The target is an antibiotic biosynthesis monooxygenase from Bacillaceae.

Target sequence: MMKIYLTHGTYHYLKTKKDEFSNELIVLMQNEDQTLLLHETNRNCVFYEPRKYEVLDSEGSFPLKGYVVMNHVPVSEEGRPVFEYRFSKRPGLIDKEPGFIAMRILRPMNSDTYIIITVWHNKQSYQNWQKSNAYEKTHEKRGTLEGVDHYKSFFPRPSYLKTYFITDEDLS

Starting minibinder: MKEFKSMEEIRKELDRKLDEVLKNKDADVEKTLGEAAAILLNFLLNGKTLDEEDREFFNRIFSGLFEAFLEEERRNQ

The predicted pose of the binder on its target:
Amino acid sequence: MMKIYLTHGTYHYLKTKKDEFSNELIVLMQNEDQTLLLHETNRNCVFYEPRKYEVLDSEGSFPLKGYVVMNHVPVSEEGRPVFEYRFSKRPGLIDKEPGFIAMRILRPMNSDTYIIITVWHNKQSYQNWQKSNAYEKTHEKRGTLEGVDHYKSFFPRPSYLKTYFITDEDLS
Amino acid sequence: MKEFKSMEEIRKELDRKLDEVLKNKDADVEKTLGEAAAILLNFLLNGKTLDEEDREFFNRIFSGLFEAFLEEERRNQ
């Protein structure tokens, strides 16, 4: 089974690790707060104490440069079958969207937080995708649903996004 | 799969699916659960996050559908 391993550190340390293993699929990603390495392999990871994920779904290949969106979704043990179950083909036409490059759905091996990764040519391509599929929220007064406080917590905590650039330039 | 243009549309459709399985013993619960999961996955692929209100909504929907699924499984033993 294909796996993805994540580790963080300083730009220079991680760039050195990436260059050391130049024949491995290793992607260096950066934002204002963090530098991250991603190692995709069906073999052993080359990082010390990485965060470990199984790849549940995959489309496309990581580019030399791009914009990465990681949606982090905590899922309880009870929610895992629901989150992972797929009765139909992957929803939407994201793989045909202009500027889309790659996608990964990651199952955590040692935690409760799944990661949905999408990779775009640039930030604008991602924003165009968001706009074409925007969801409108309405503020309506709804009655209290019976049994609201008795629900299982399939999604025990809020999800959150982190975004990165794939680039060999030091942005730090 | 149907494209939804608003969270209101998603809420209405998922409420309808839950109501159907709770009121119709002949409903295909496993299929309905899978369709609801696909709607959630597409929501997350669009880079939408589960804020407190959305999280509570999806917890309610999937709690109800999954309980119905487990009941269907017990009846079919």
């Amino acid at each position: 089974m294909m796996k993805i391993y994540l580790t963080h550190g300083t730009y220079h340390y991680l760039k050195t690790k990436k260059d050391e293993f130049s024949n491995e699929l290793i992607v260096l990603m950066q934002n204002e707060d963090q530098t991250l390495l991603l190692h995709e392999t069906n073999r052993n990871c080359v990082f010390y104490e990485p965060r470990k994920y199984e790849v549940l779904d995959s489309e496309g290949s990581f580019p030399l440069k791009g914009y990465v969106v990681m949606n982090h979704v905590p899922v309880s043990e009870e929610g895992r079958p629901v989150f992972e179950y797929r009765f139909s083909k992957r929803p939407g036409l994201i793989d045909k969207e202009p500027g889309f490059i790659a996608m990964r759905i990651l199952r955590p091996m040692n935690s409760d937080t799944y990661i949905i990764i999408t990779v775009w040519h640039n930030k604008q391509s991602y924003q165009n995708w968001q706009k074409s599929n925007a969801y409108e929220k309405t503020h309506e007064k709804r009655g209290t649903l019976e049994g609201v406080d008795h629900y299982k917590s399939f999604f025990p905590r809020p999800s959150y996004l982190k975004t990165y650039f794939i680039t060999d330039e030091d942005l730090s | 799969m149907k494209e939804f243009k608003s969270m209101e549309e998603i809420r209405k459709e998922l409420d309808r699916k839950l109501d159907e399985v709770l009121k119709n013993k002949d409903a295909d619960v496993e299929k309905t659960l899978g369709e609801a999961a696909a709607i959630l996955l597409n929501f997350l692929l669009n880079g939408k996050t589960l804020d407190e209100e959305d999280r509570e909504f999806f917890n309610r929907i999937f709690s109800g559908l999954f309980e119905a699924f487990l009941e269907e499984e017990r009846r079919n033993q």

All structures and binding effects described here are computed predictions, and none was measured.

The binder mutation N46D was predicted to be neutral. In the second helix, N46 had rested against target W129, N133 and Y135. Aspartate kept only W129, while neighboring binder L45 lost a backbone hydrogen bond to W129 and gained packing on target M103. The starting sequence remained the best design so far.

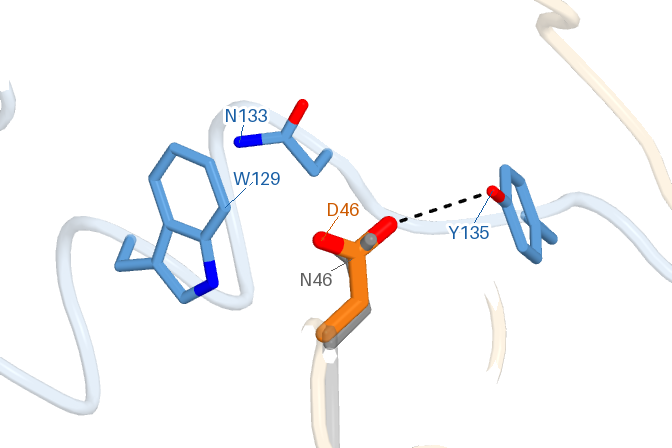
N46D near target W129, N133 and Y135, with the old side chain in gray, the new one in orange and target residues in blue. In every panel, a dashed line is a polar contact in that particular model; the text follows the consensus of the predictions, so the two can differ.

G47W was predicted to be severely damaging. This glycine, in the loop after the second helix, had only grazed target N71, Y126, Q130 and L161. With tryptophan, no reliable binding arrangement emerged. The turn may need glycine's backbone freedom, or may lack room for a ring.

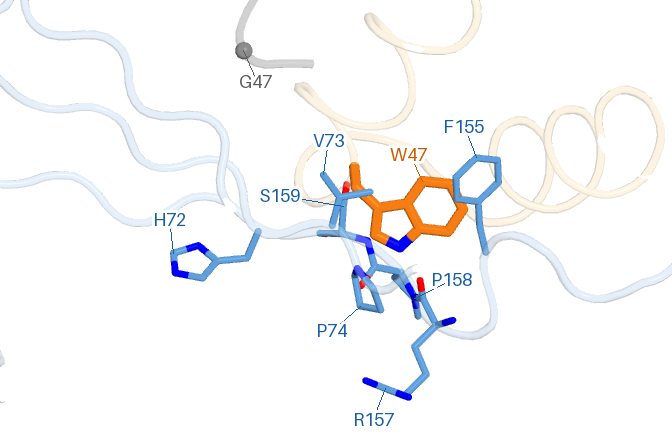
G47W laid onto the earlier design's pose, near target H72, V73, P74 and F155.

Together, L41F and L45I were predicted to be tolerated. In the second helix, phenylalanine packed on target I105 as L41 had, and I45 gave up the backbone hydrogen bond to W129 while settling against I94 and I116. This nonpolar patch seemed to accept several hydrophobic shapes, but with no advantage the pair was not kept.

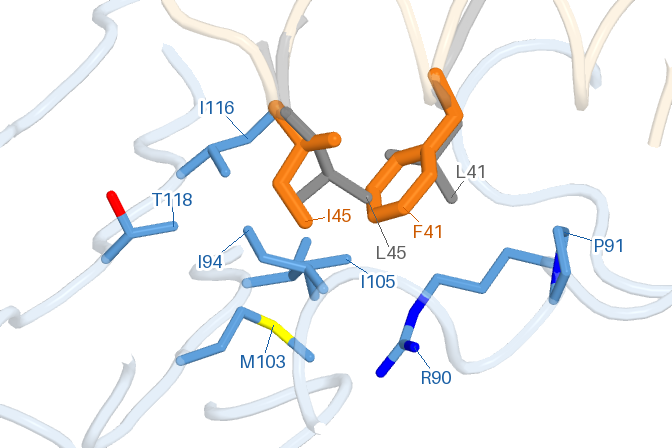
L41F and L45I among target residues including I94, M103, I105 and I116.

On its own, L45I was also neutral in the calculation. It again traded the W129 hydrogen bond for packing on target I94 and I116, so neither it nor the added L41F made an evident difference.

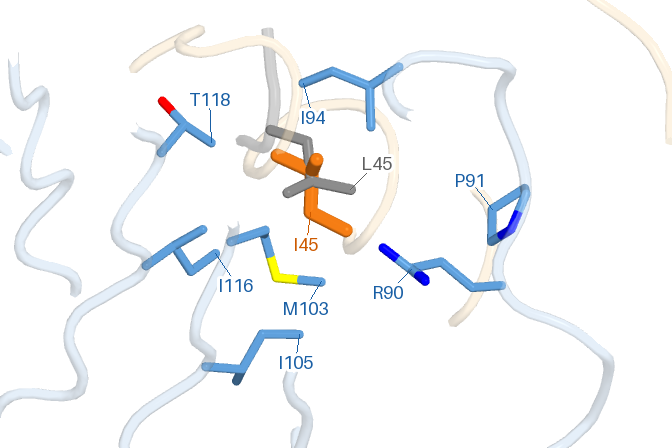
L45I beside target I94, M103, I105 and I116.

S63F left the modelled interface about as good as before. In the third helix, serine had touched target Y151 and hydrogen-bonded to the K152 backbone. Phenylalanine packed on both residues, perhaps making up for the lost hydroxyl, and the serine stayed.

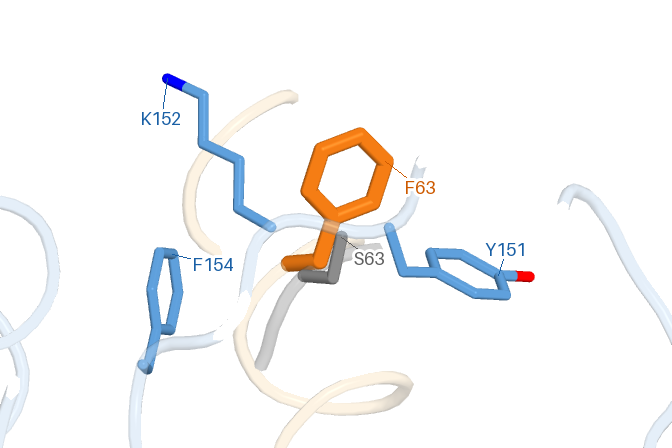
S63F with target Y151, K152 and F154.

The variant combining I10G and A37R was predicted to be neutral. Glycine removed the first helix's packing on target Y135. In the second helix, where alanine had scarcely reached V82 and Y85, arginine lay against E84 and Y85 and hydrogen-bonded to the F83 and Y85 backbone. A loss and a gain may have cancelled, and neither mutation was retained.

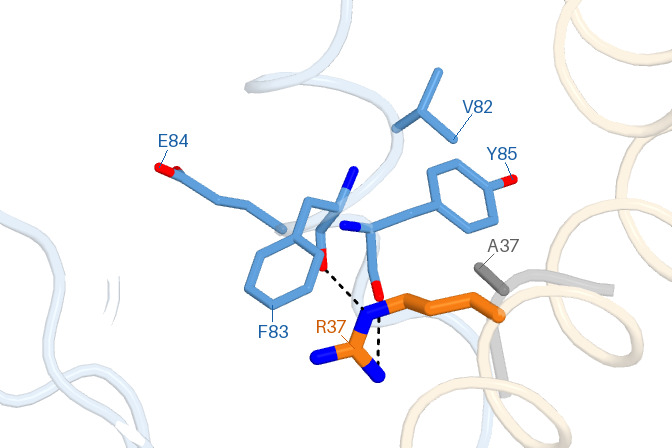
A37R alongside target V82, F83, E84 and Y85.

N46D with D54P was strongly disfavored by the calculation, which found no dependable pose. Binder D54 had formed a salt bridge with target K137 from early in the third helix. Proline removes that charge and can distort a helix. Since N46D alone had been tolerated, the proline or the combination was the likely cause.

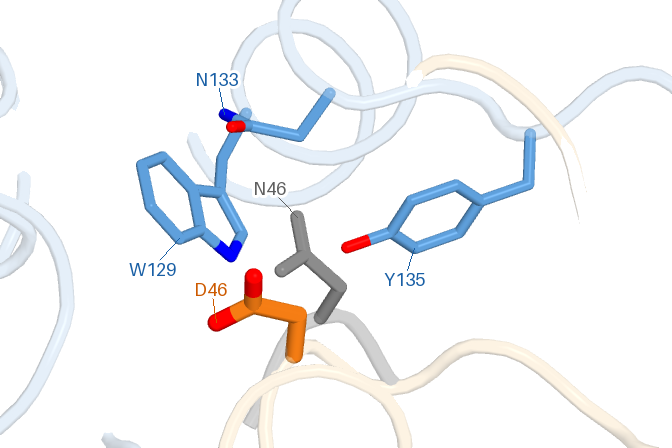
N46D from the N46D/D54P variant, laid onto the earlier design's pose near target W129, N133 and Y135.

The pairing of G47F and N59L was predicted to be highly deleterious, and the binder could not be placed with confidence. N59, in the third helix, had packed on target S153 and F155 and hydrogen-bonded to the F154 and F155 backbone, which a leucine side chain cannot do. The loop glycine also became a ring again, so either change could have been responsible.

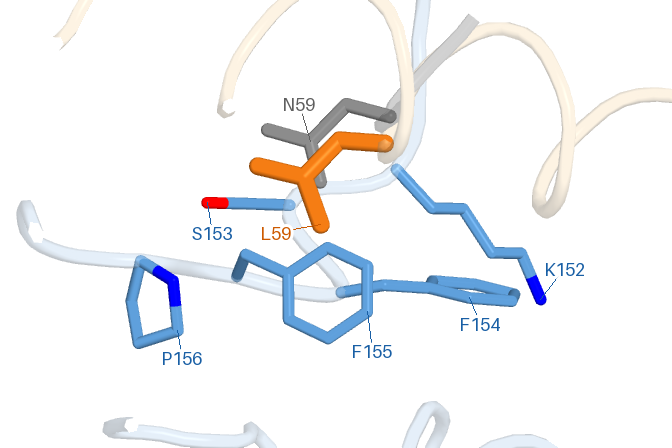
N59L from the G47F/N59L variant, laid onto the earlier design's pose beside target K152 to P156.

With L33F and R55H, the modelled interface deteriorated. In the second helix, phenylalanine turned a glancing contact with target V82 into packing. In the third, histidine kept arginine's contacts with F155 but no longer reached P156 or R157, and binder L50 lost its backbone pairing with target S159. The shorter side chain may have loosened this region, although the mutations were not tested apart.

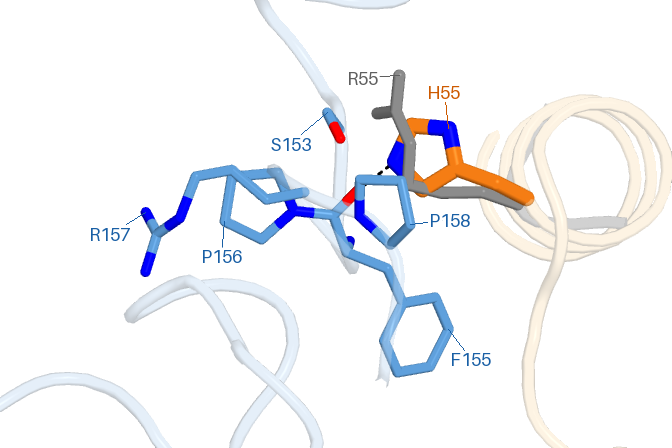
R55H near target F155, P156, R157 and P158.

G34M and E67D together were predicted to be tolerated. Methionine in the second helix packed on target Y85, which glycine had hardly touched, and aspartate in the third preserved the salt bridge to K152. Binder R55 and N59 lost some packing, and with no net gain the variant was set aside.

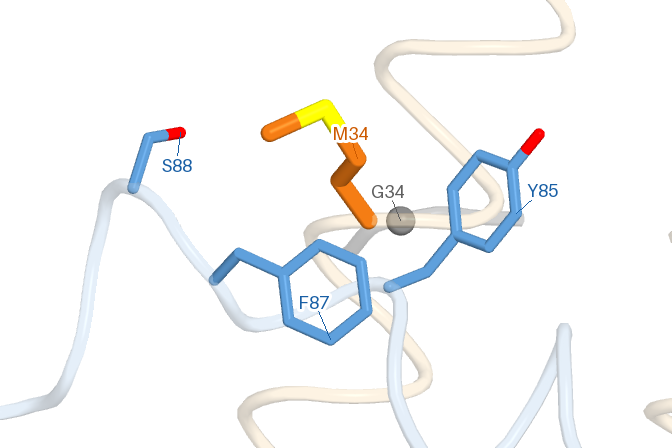
G34M with target Y85, F87 and S88.

The calculation disfavored L44I. Near the end of the second helix, leucine had packed on target V73, F83 and I116 and made a backbone hydrogen bond to N71. Isoleucine kept all of this, though binder S63 lost its hydrogen bond to target K152. The local contacts did not explain the decline, but branching close to the backbone may suit this site poorly.

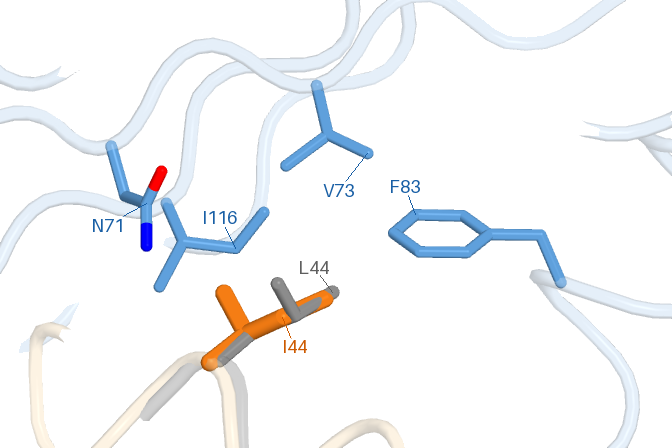
L44I among target N71, V73, F83 and I116.

The double mutation F62M/F66I was predicted to be very damaging. Both phenylalanines had packed from the third helix onto target V82 and F154, and so did their replacements. Broad aromatic faces probably covered this patch better than the smaller aliphatic groups, though each position's share was unresolved.

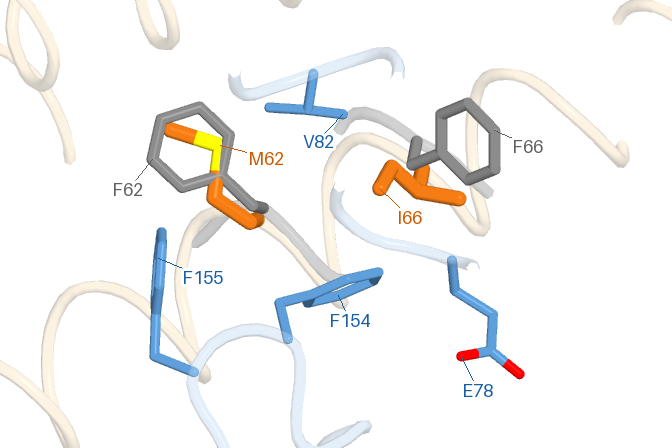
F62M and F66I facing target E78, V82, F154 and F155.

R60Y was predicted to be beneficial and became the best design so far. Tyrosine in the third helix packed on target Y151, as arginine had. Elsewhere, binder N46 gained a hydrogen bond to the target's W129 backbone, and binder S63 lost its packing on Y151. A rigid aromatic ring may be a better partner for Y151 than a flexible, charged chain.

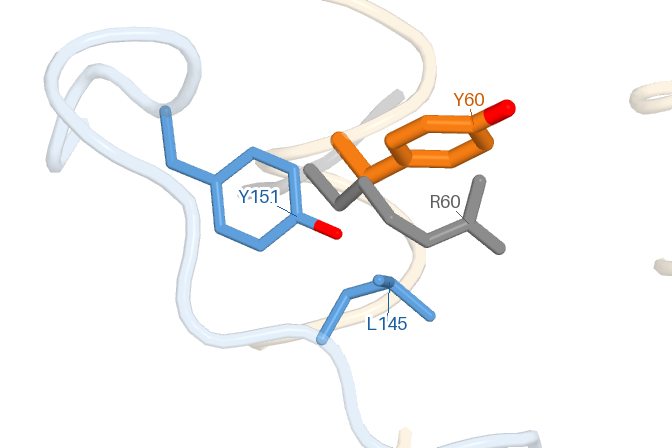
R60Y next to target L145 and Y151.

When A37V and N42R were added in the second helix, the modelled interface improved, and both were carried forward with R60Y. Alanine had packed on target R86 in the preceding design, whereas valine only brushed V82, F83, Y85 and F87. Arginine hydrogen-bonded to N133 in place of asparagine's partner, Y135. Binder L40 gained packing on target F83, N59 on Y151, and Y60 a hydrogen bond to the E146 backbone. This suggested a better overall seating, which could not be credited to either mutation alone.

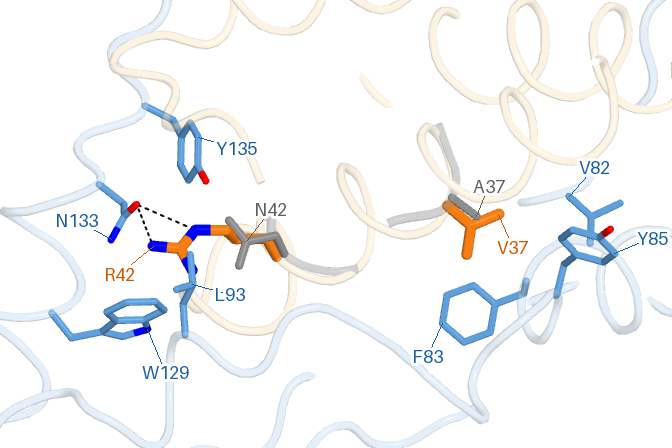
A37V and N42R with target residues including F83, Y85, N133 and Y135.

On this background, N46D was predicted to be deleterious. Asparagine now hydrogen-bonded to the target's W129 backbone and packed on Q130, N133 and Y135, while aspartate merely packed on W129. Binder L45 and Y60 also lost hydrogen bonds. Aspartate cannot donate the amide's hydrogen bond, which the starting design had lacked, and this may explain why the same mutation had earlier been tolerated.

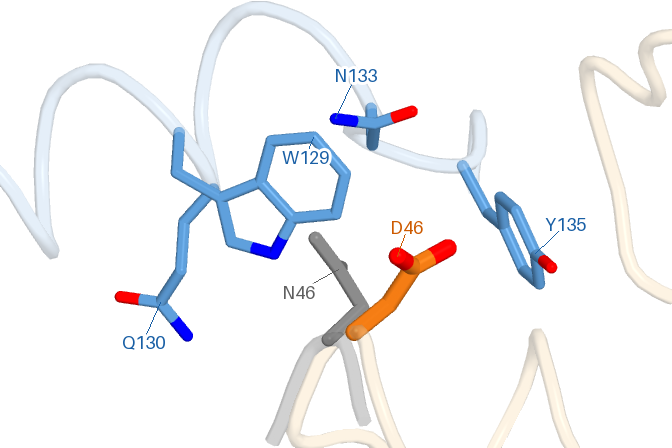
N46D near target W129, Q130, N133 and Y135.

E72R was predicted to be neutral and was not adopted. Neither side chain at this position, late in the binder's third helix, made lasting contact with the target, which probably explains why reversing the charge mattered little.

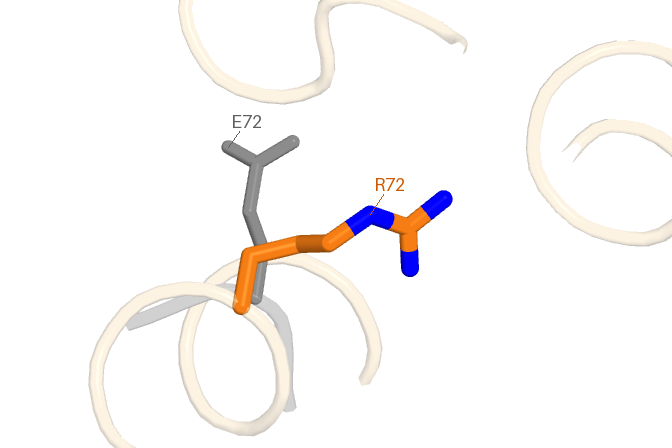
E72R, with no target residue close enough to be drawn.

N59F was heavily disfavored by the calculation, leaving no trustworthy pose. Asparagine had packed on target Y151 and S153 while hydrogen-bonding to the F154 and F155 backbone. Like the earlier leucine, phenylalanine cannot supply those bonds, which suggested that this site needs a compact polar group.

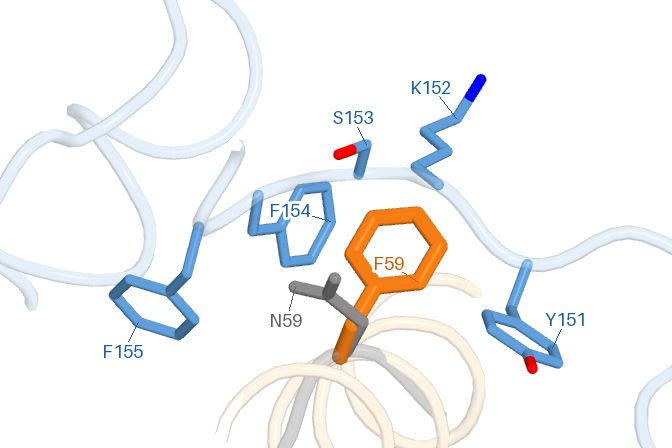
N59F laid onto the earlier design's pose, beside target Y151 to F155.

The best design overall carried A37V, N42R and R60Y. It was predicted to be far better than the start, with a confidently modelled interface.

Final sequence: MKEFKSMEEIRKELDRKLDEVLKNKDADVEKTLGEAVAILLRFLLNGKTLDEEDREFFNYIFSGLFEAFLEEERRNQ

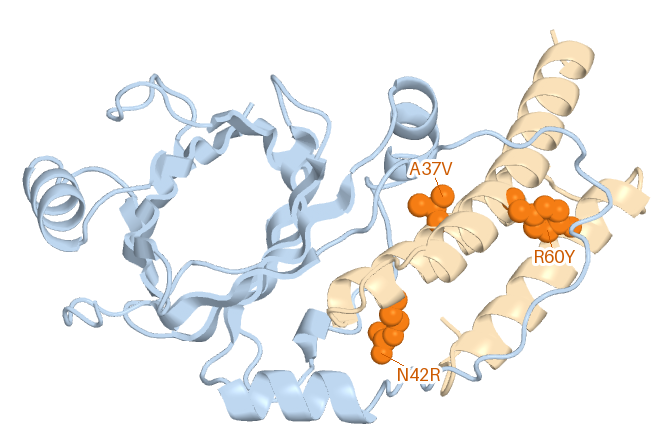
The final complex, with the target in pale blue, the binder in pale orange and the side chains that differ from the start as orange spheres.

Against this target, the predictions favor a hydrophobic center with well-placed polar anchors. Binder position 44 prefers leucine to isoleucine against target V73, F83 and I116, and the phenylalanine pair at 62 and 66 suits the patch around V82 and F154. Binder positions 41 and 45 are more accommodating of other hydrophobic shapes. Tyrosine is favored at binder position 60, where it finally lay against target L145, E146, V148 and Y151, and V37 and R42 are favored as a pair.

The polar anchors are binder N59, bonding to the target's F154 and F155 backbone, and N46, bonding to that of W129. Binder R55 along target F155 to P158, and D54 opposite K137, also appear worth keeping, although each was changed only alongside another mutation. The calculations argue against bulky rings at binder G47, hydrophobic replacements for N59, aspartate at 46 once the amide is engaged, and probably proline at 54. Added contact alone, as at binder positions 34 and 63, brought no predicted gain.